# Binder design against a UPF0113 domain protein from Ignicoccus

The target is a UPF0113 domain-containing protein from Ignicoccus, possibly one domain of it. The binder is a 94-residue helical miniprotein. Structures and outcomes on this page are computed, not measured: no assay has tested any of these designs, and whether they really bind is unknown.

Target sequence: MSRVRPEAPSFRELARCLGAEPKVKLLRKGSSLCAGYSGCSFYVERKNAVTPGGVKLLARWAKRGVVKAPDERRAMLFLYGKDLFEFELVEPPCERGYVLVYWDDVLLGLGMIKKGIVLNLLDFGEFLRRGY

Starting design: NELIERLYRFLEKNANSKKALVRLMRFVLRLLQRIREEERREGSLSREIRKMKHQLLILAFEIMSILRERNFFDGSDEELIEVIEEVIEFIAEQ

This is the structural model for those sequences.
């Protein structure tokens, strides 16, 4: 436990920071928030934190908070849980520092800019790090 | 990317079916294997195919997350375990 990952924001907090106003119907289910075409098909927030699905949804509408990995190697490292120590700033973040992390036009996850580094908040390869 | 969109639509419509999720993951795995074969044959991949590879990997991770979230993750289900292990092995070889 030599590195502590910051907590991911709620869906609403992230949406506000990204300037995202998604035009989809959301259903609250306790500490979870979901969207779907037949009931609550996928979650955008669980345990009051945004999920990969929530990040993907908000990315369609985001107006702020976009960075790009400089190459495919750094993109793969981010996708597998590493921070980005080098990045291209495409759209400045809000004061909270949340950024969508891309390689080219492929969304990899969510980060937070702090002291010139993009800290990995949520990457889409999480399953591999947890195992079964 | 039209293929990726179709796969995500299939996922959304079938997220409550363990059988459908396993079949989708097998299909994604076959696509990833064909991409690996092309890379070995050509020595490299075009930028478009590399992007598709990443999108397919992310889709595979998402399918596994849904299986876990819905408690479809059953250690006694040999077909499920086999497919998951094949995906993990594929990724480890990257």

In its modelled pose, the starting design lays helix 3 across the target. Binder residues Arg47 and Lys51 pair with target Asp104, Lys51 also pairs with Asp105, and Arg50 and Lys53 pair with Glu72. Ile58, Phe61 and Met64 cover a greasy patch that includes Leu79, Phe124 and Phe127. Helix 1 adds Tyr8, hydrogen-bonded to Lys56, and helix 4 rests Ile84 and Ile88 on Tyr132. Each round below changes the best design so far.

## Round 1: R68L + E69K

Both mutations sit late in helix 3. Arg68 lies on target Phe127 and Arg130, close to the latter's like charge. Glu69 forms a salt bridge with target Arg46. After R68L + E69K, the binder is predicted to bind more loosely, so neither mutation is kept. The model settles on no trustworthy placement, leaving no new contacts to read. Lysine would put a positive charge near Arg46, which may contribute, but the two effects cannot be separated.

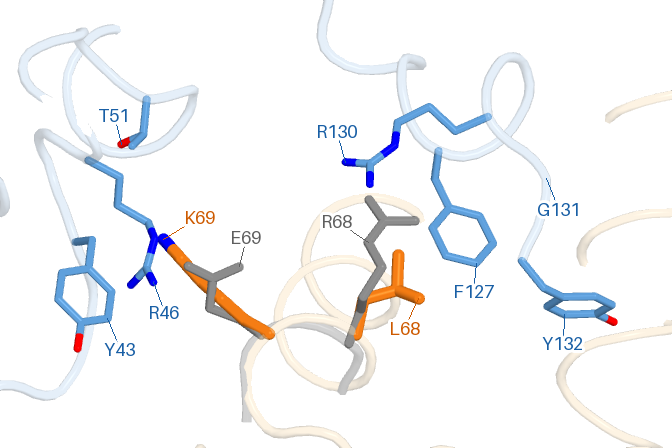
Close-up of R68L + E69K laid onto the earlier pose, near target Arg46, Phe127 and Arg130; old side chains are gray, new ones orange and target residues blue. In every panel, a dashed line is a polar contact in that particular model; the text follows the consensus of the predictions, so the two can differ.

## Round 2: E69P

This mutation replaces Glu69 alone, again removing the acid that pairs with target Arg46. Per the model, E69P probably impairs recognition of the target, and the starting design remains the best so far. Again there is no reliable pose. Proline is uncharged and fits poorly inside a helix, so either the lost charge or a disturbed helix could be responsible.

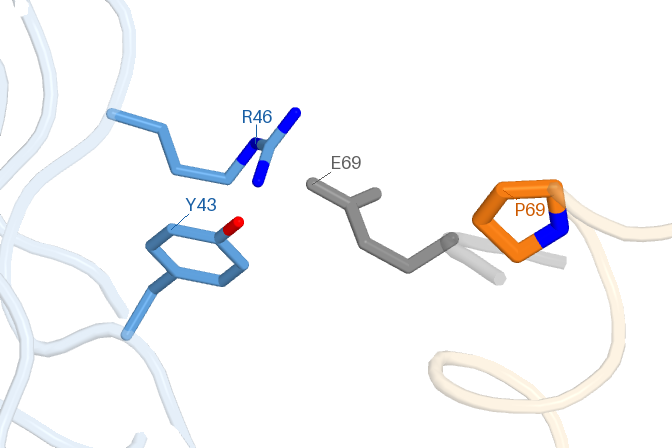
Close-up of E69P laid onto the earlier pose, with target Tyr43 and Arg46.

## Round 3: Y8E + A15L

Tyr8, in helix 1, hydrogen-bonds to target Lys56. Ala15, in the loop that follows, only grazes Ser41. Y8E + A15L is expected to leave binding about as it is, and the pair is not carried forward. Glu8 makes only slight contact with Lys56, while Leu15 now covers Ser41 and Phe42. A weaker contact at one site may offset a larger greasy one at the other, though the pair does not isolate either.

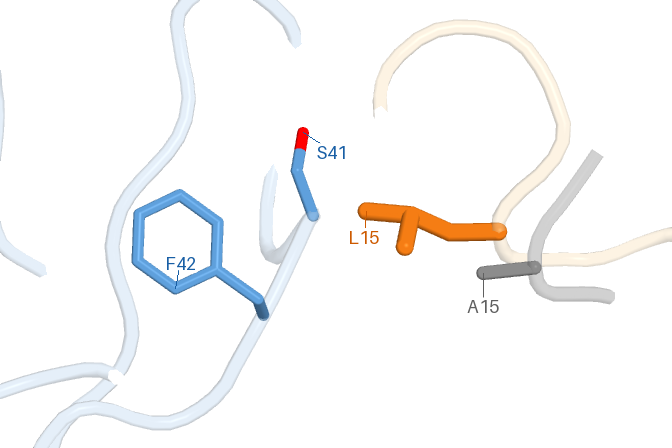
Close-up of A15L with target Ser41 and Phe42.

## Round 4: R68Q

Arg68 still lies against target Phe127 and Arg130. Glutamine keeps a polar end but is shorter and has no charge. The interaction between the target and the R68Q variant is predicted to suffer, and Arg68 stays. No dependable pose emerges. Since moving away from Arg130's like charge does not help, arginine's length may matter more here than that repulsion.

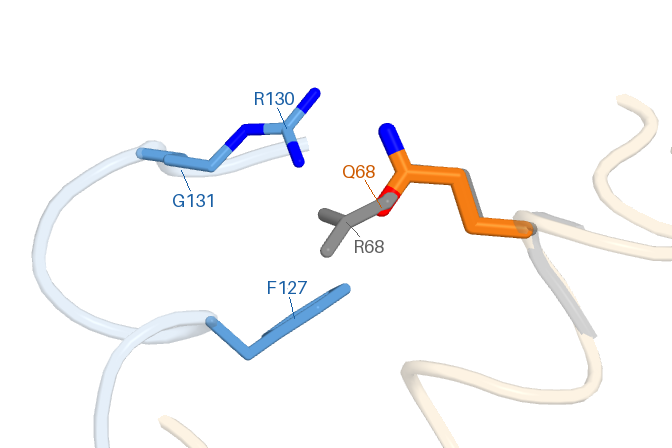
Close-up of R68Q laid onto the earlier pose, with target Phe127, Arg130 and Gly131.

## Round 5: R70M

Arg70, near the end of helix 3, hydrogen-bonds through its side chain to the backbone of target Ser41. The predicted outcome of R70M for engagement of the target is an improvement, and Met70 is carried forward. It rests on target Tyr43 instead. Nearby, Ala15 now meets Phe42 and Glu69 adds a backbone hydrogen bond to Arg46, although Tyr8 loses its hydrogen bond to Lys56. A nonpolar side chain probably suits the aromatic face of Tyr43.

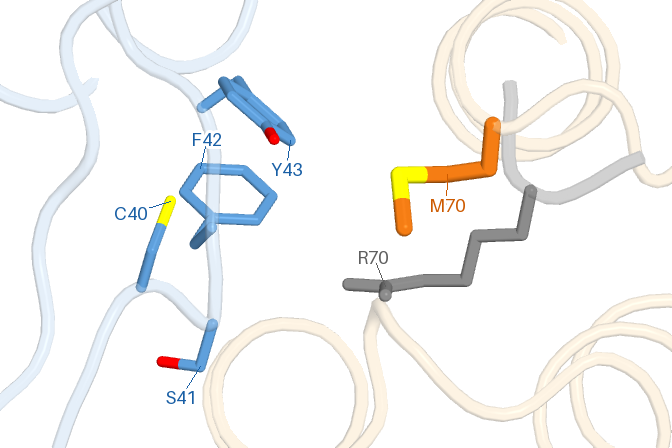
Close-up of R70M with target Ser41, Phe42 and Tyr43.

## Round 6: E69P, now beside Met70

The proline mutation returns on the new background. Here Glu69 holds target Arg46 with both a salt bridge and a backbone hydrogen bond. After E69P, the binder is predicted to bind much more loosely, and Glu69 is retained. The model again offers no reliable pose. Proline has no backbone N–H to give and no charge, so it probably cannot replace what glutamate does beside Arg46.

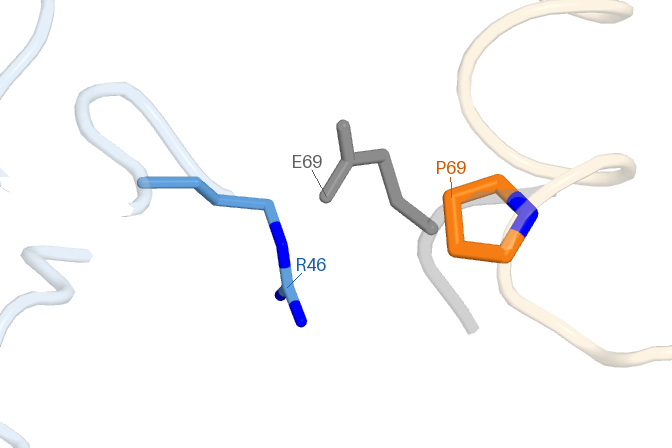
Close-up of E69P laid onto the earlier pose, with target Arg46.

## Round 7: I84M

Ile84, in helix 4, lies against target Tyr132. Per the model, I84M probably enhances recognition of the target, and Met84 joins the best design so far. The new side chain keeps the same partner. Elsewhere Leu57 gains Leu79, while Ile81 and Glu85 lose contacts with Tyr132. These contacts do not clearly explain the gain; they show only that another nonpolar side chain is tolerated against the tyrosine.

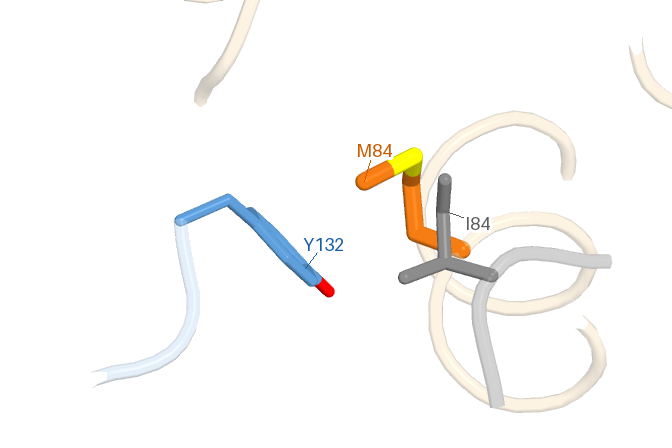
Close-up of I84M with target Tyr132.

## Round 8: N71S + E85K

Asn71, in the loop after helix 3, has no steady contact with the target. Glu85, in helix 4, now makes only slight contact with target Tyr132. N71S + E85K is expected to weaken binding, and both original residues stay. Ser71 still touches nothing steadily and Lys85 still only brushes Tyr132, while His54 and Ile88 even gain contacts. The contacts therefore do not explain the loss, and neither mutation can be singled out.

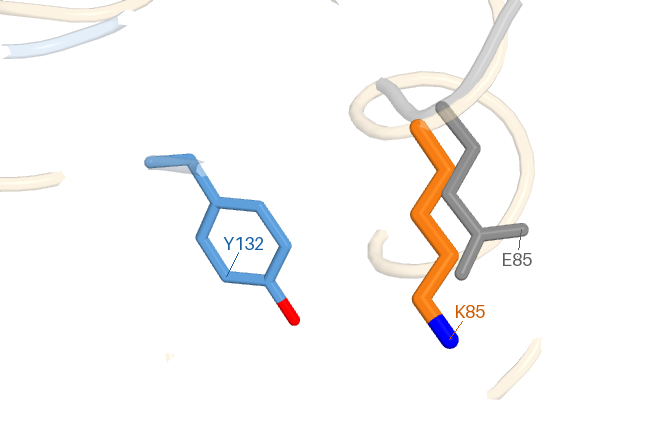
Close-up of E85K with target Tyr132.

## Round 9: A92R

Ala92, near the end of helix 4, barely reaches target Leu128. The interaction between the target and the A92R variant is predicted to benefit, and Arg92 is carried forward. Its side chain hydrogen-bonds to the backbone of Leu128 and also lies against that residue. Phe61 gains Leu128 as well, and Ile88 gains Gly131. The likely reason is reach: arginine is long and polar enough to make a bond that alanine cannot.

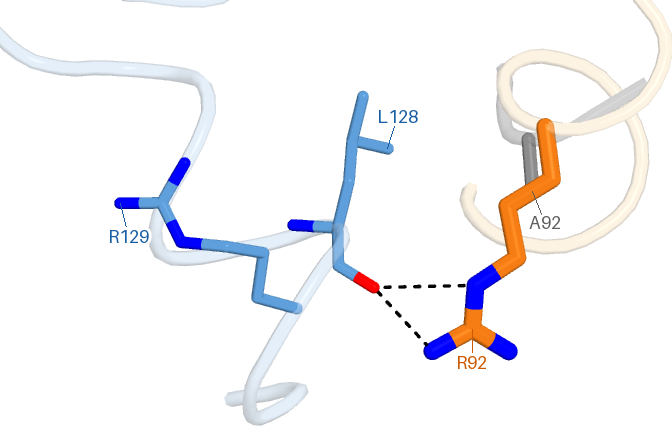
Close-up of A92R with target Leu128 and Arg129.

## Round 10: I81V

Ile81, in helix 4, makes slight contact with target Tyr132. The predicted outcome of I81V for engagement of the target is essentially no change, and Ile81 stays. Val81 touches Tyr132 just as lightly, though Ile88 loses Gly131 and Arg92 loses its packing on Leu128. Trimming a nonpolar side chain probably matters little where it was hardly in contact.

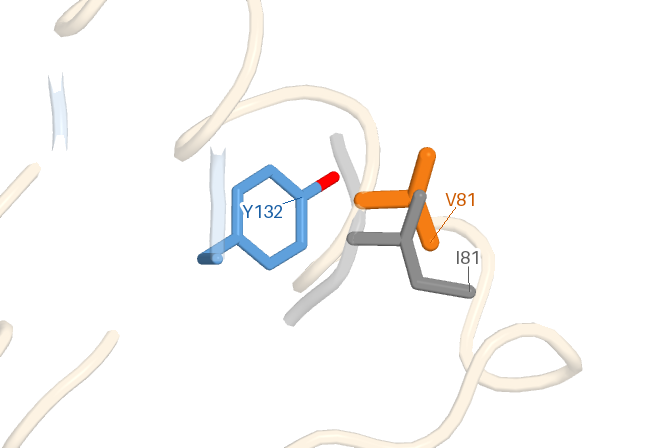
Close-up of I81V with target Tyr132.

## Round 11: R68M

In the best design so far, Arg68 covers target Phe127 and its side chain hydrogen-bonds to the backbone of Gly131. After R68M, the binder is predicted to bind far more loosely, so Arg68 stays once more. No trustworthy pose is available. Methionine could still cover a phenylalanine but cannot make arginine's side-chain hydrogen bond, a plausible source of the loss.

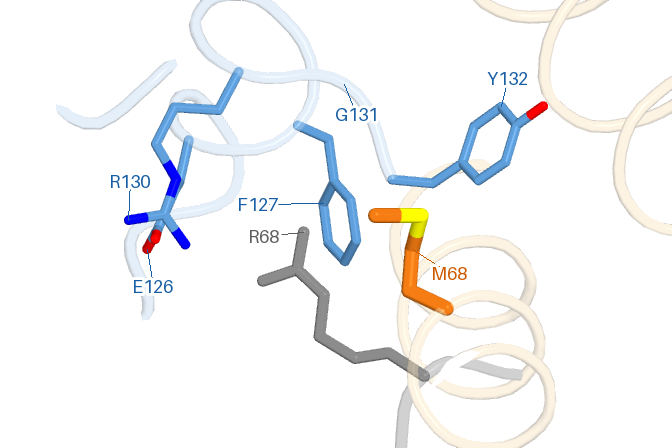
Close-up of R68M laid onto the earlier pose, with target Phe127, Arg130, Gly131 and Tyr132.

## Round 12: I88P

Ile88, within helix 4, nestles against target Gly131 and Tyr132. Per the model, I88P probably impairs recognition of the target severely, and Ile88 is kept. Pro88 makes only faint contact with Phe127 and Leu128. Arg68 loses its hydrogen bond to Gly131 and Met70 leaves Tyr43. Proline's poor fit within a helix may account for losses this widespread.

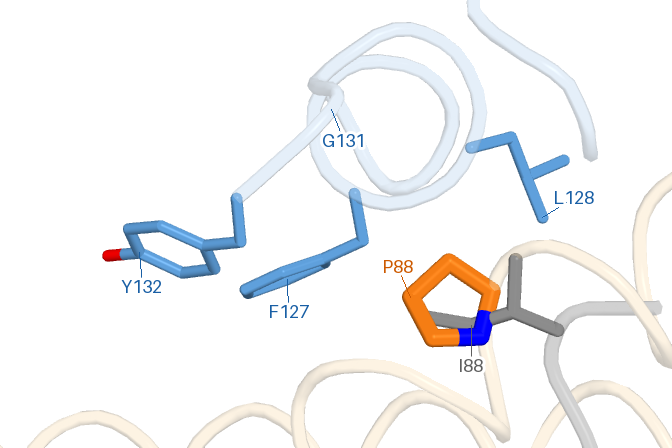
Close-up of I88P with target Phe127, Leu128, Gly131 and Tyr132.

## Round 13: E69D + E85D

Both mutations shorten an acid while keeping its charge. Glu69 holds target Arg46 by a salt bridge and a backbone hydrogen bond; Glu85 grazes Tyr132. E69D + E85D is expected to improve binding, and both aspartates are carried forward. Asp69 still lies against Arg46 but without the salt bridge or hydrogen bond, while Asp85 gains a hydrogen bond to Tyr132. That new bond may help, but the two mutations were not tested apart.

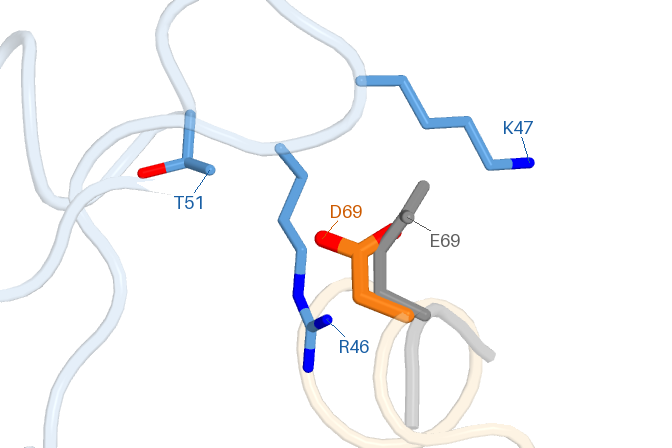
Close-up of E69D with target Arg46, Lys47 and Thr51.

## Round 14: K13A + I58Q

Lys13, in helix 1, has no steady target contact. Ile58, in the middle of helix 3, sits against target Leu79 and Leu108. The interaction between the target and the K13A + I58Q variant is predicted to suffer badly, and neither mutation is kept. Gln58 hydrogen-bonds to the backbone of Leu107 but gives up both leucines, and Ala13 only grazes Ser41. A polar side chain probably suits this greasy spot poorly, though K13A is not ruled out as a contributor.

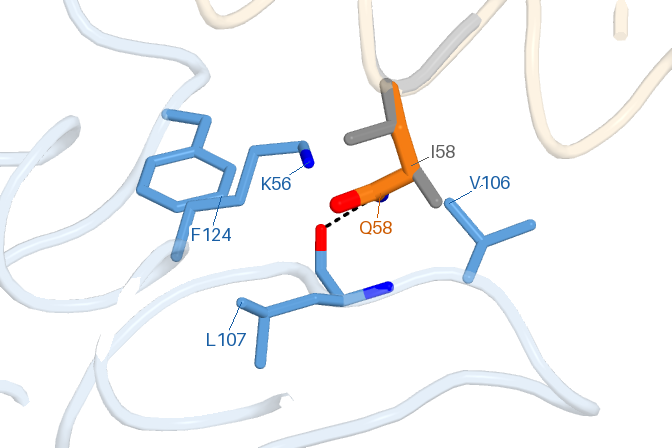
Close-up of I58Q, the old binder laid onto the new pose, with target Lys56, Val106, Leu107 and Phe124.

## Round 15: E12M + Q94Y

Glu12, in helix 1, makes a backbone hydrogen bond to target Ser41 and lies on Phe42. Gln94, at the binder's tail, barely meets Tyr80. The predicted outcome of E12M + Q94Y for engagement of the target is no real change, and the best design so far stands. Met12 keeps both of Glu12's contacts, whereas Tyr94 has none that are steady. The preserved contacts at position 12 fit the flat result.

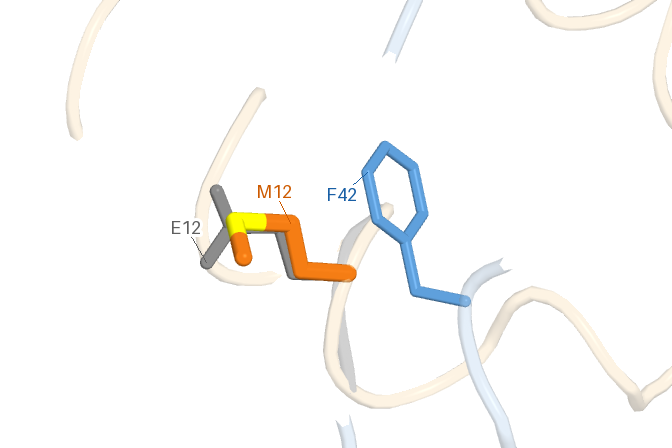
Close-up of E12M with target Phe42.

## Round 16: I58V + I91L

Ile58 again faces target Leu79 and Leu108; Ile91, in helix 4, covers Tyr80 and Leu128. After I58V + I91L, the binder is predicted to bind more tightly, and both mutations are carried forward. Val58 keeps both leucines. Leu91 keeps Leu128 and makes a backbone hydrogen bond to Tyr80, and Glu62 gains a side-chain hydrogen bond to the backbone of Gly53. Both sites stay nonpolar, which seems to suit their surroundings, but the gain cannot be assigned to either one.

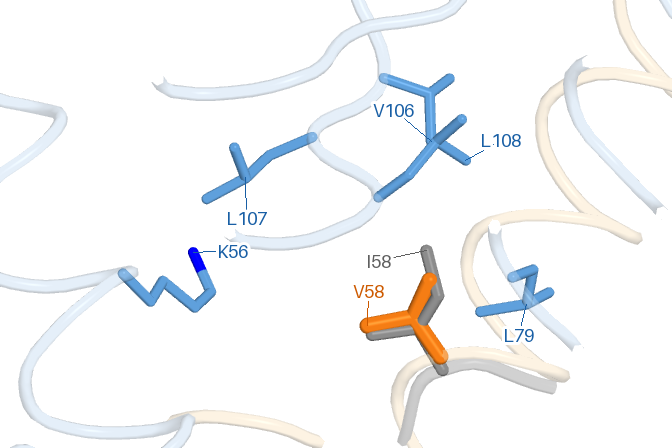
Close-up of I58V with target Leu79, Val106, Leu107 and Leu108.

## Round 17: H54V

His54, in helix 3, touches target Glu72, Met76 and Trp103. Per the model, H54V probably leaves recognition of the target about as it was, and His54 stays. Val54 keeps only Trp103, while Lys53 regains a salt bridge with Glu72 and Phe61 regains Leu128. Those gains may compensate for the smaller side chain's lost contacts.

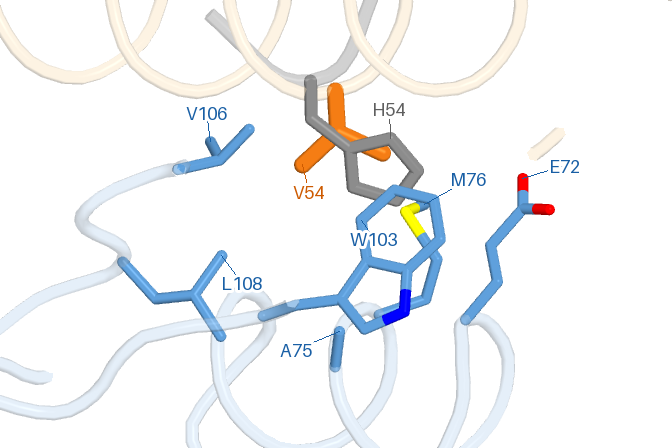
Close-up of H54V with target Glu72, Met76 and Trp103.

## Round 18: Y8N

Tyr8 now lies against target Lys56 without a hydrogen bond. Y8N is expected to weaken binding greatly, and Tyr8 stays. Asn8 has no steady target contact and the whole pose shifts: Glu12 leaves Phe42, and Glu62 loses its bond to Gly53. Asparagine is smaller and not aromatic, so it probably cannot cover Lys56 as tyrosine does.

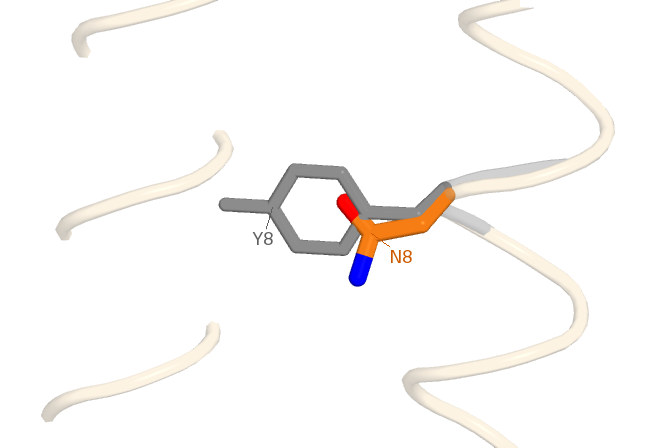
Close-up of Y8N, the old binder laid onto the new pose, with no target residue close enough to be drawn.

## The final design

The best design overall is the one from round 16, carrying R70M, I84M, A92R, E69D, E85D, I58V and I91L. It is predicted to bind far better than the starting design, with a confident modelled interface.

Final design: NELIERLYRFLEKNANSKKALVRLMRFVLRLLQRIREEERREGSLSREIRKMKHQLLVLAFEIMSILRDMNFFDGSDEELIEVMDEVIEFLREQ

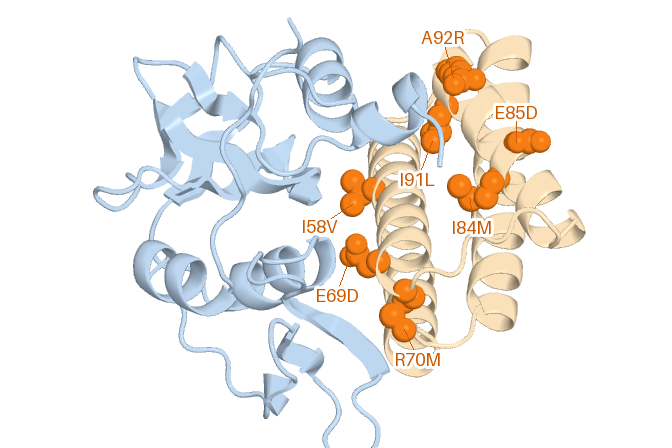
The whole final complex, with the target pale blue, the binder pale orange and the side chains that differ from the start shown as orange spheres.

## What this target wants from a binder

The predictions favor a helix 3 that is charged at one end and greasy in the middle. Arg47, Arg50 and Lys51 meet the target's acids Glu72, Asp104 and Asp105; these positions were never varied, so their value is inferred from contacts alone. Position 58 favors a nonpolar side chain against Leu79 and Leu108, with glutamine a doubtful choice because it was tried only alongside K13A.

Further along, the predictions favor keeping arginine at 68, where leucine (paired with E69K), glutamine and methionine all fare worse. Position 69 favors an acid near Arg46: proline loses twice, and aspartate is accepted in a winning pair. Methionine at 70 suits Tyr43.

On helix 4, nonpolar residues at 84, 88 and 91 cover Tyr132 and Leu128, and arginine at 92 adds a bond to the backbone of Leu128. Proline at 88 is best avoided. On helix 1, tyrosine at 8 looks valuable over Lys56. Asparagine there is costly, although glutamate was tolerated in the starting design alongside A15L.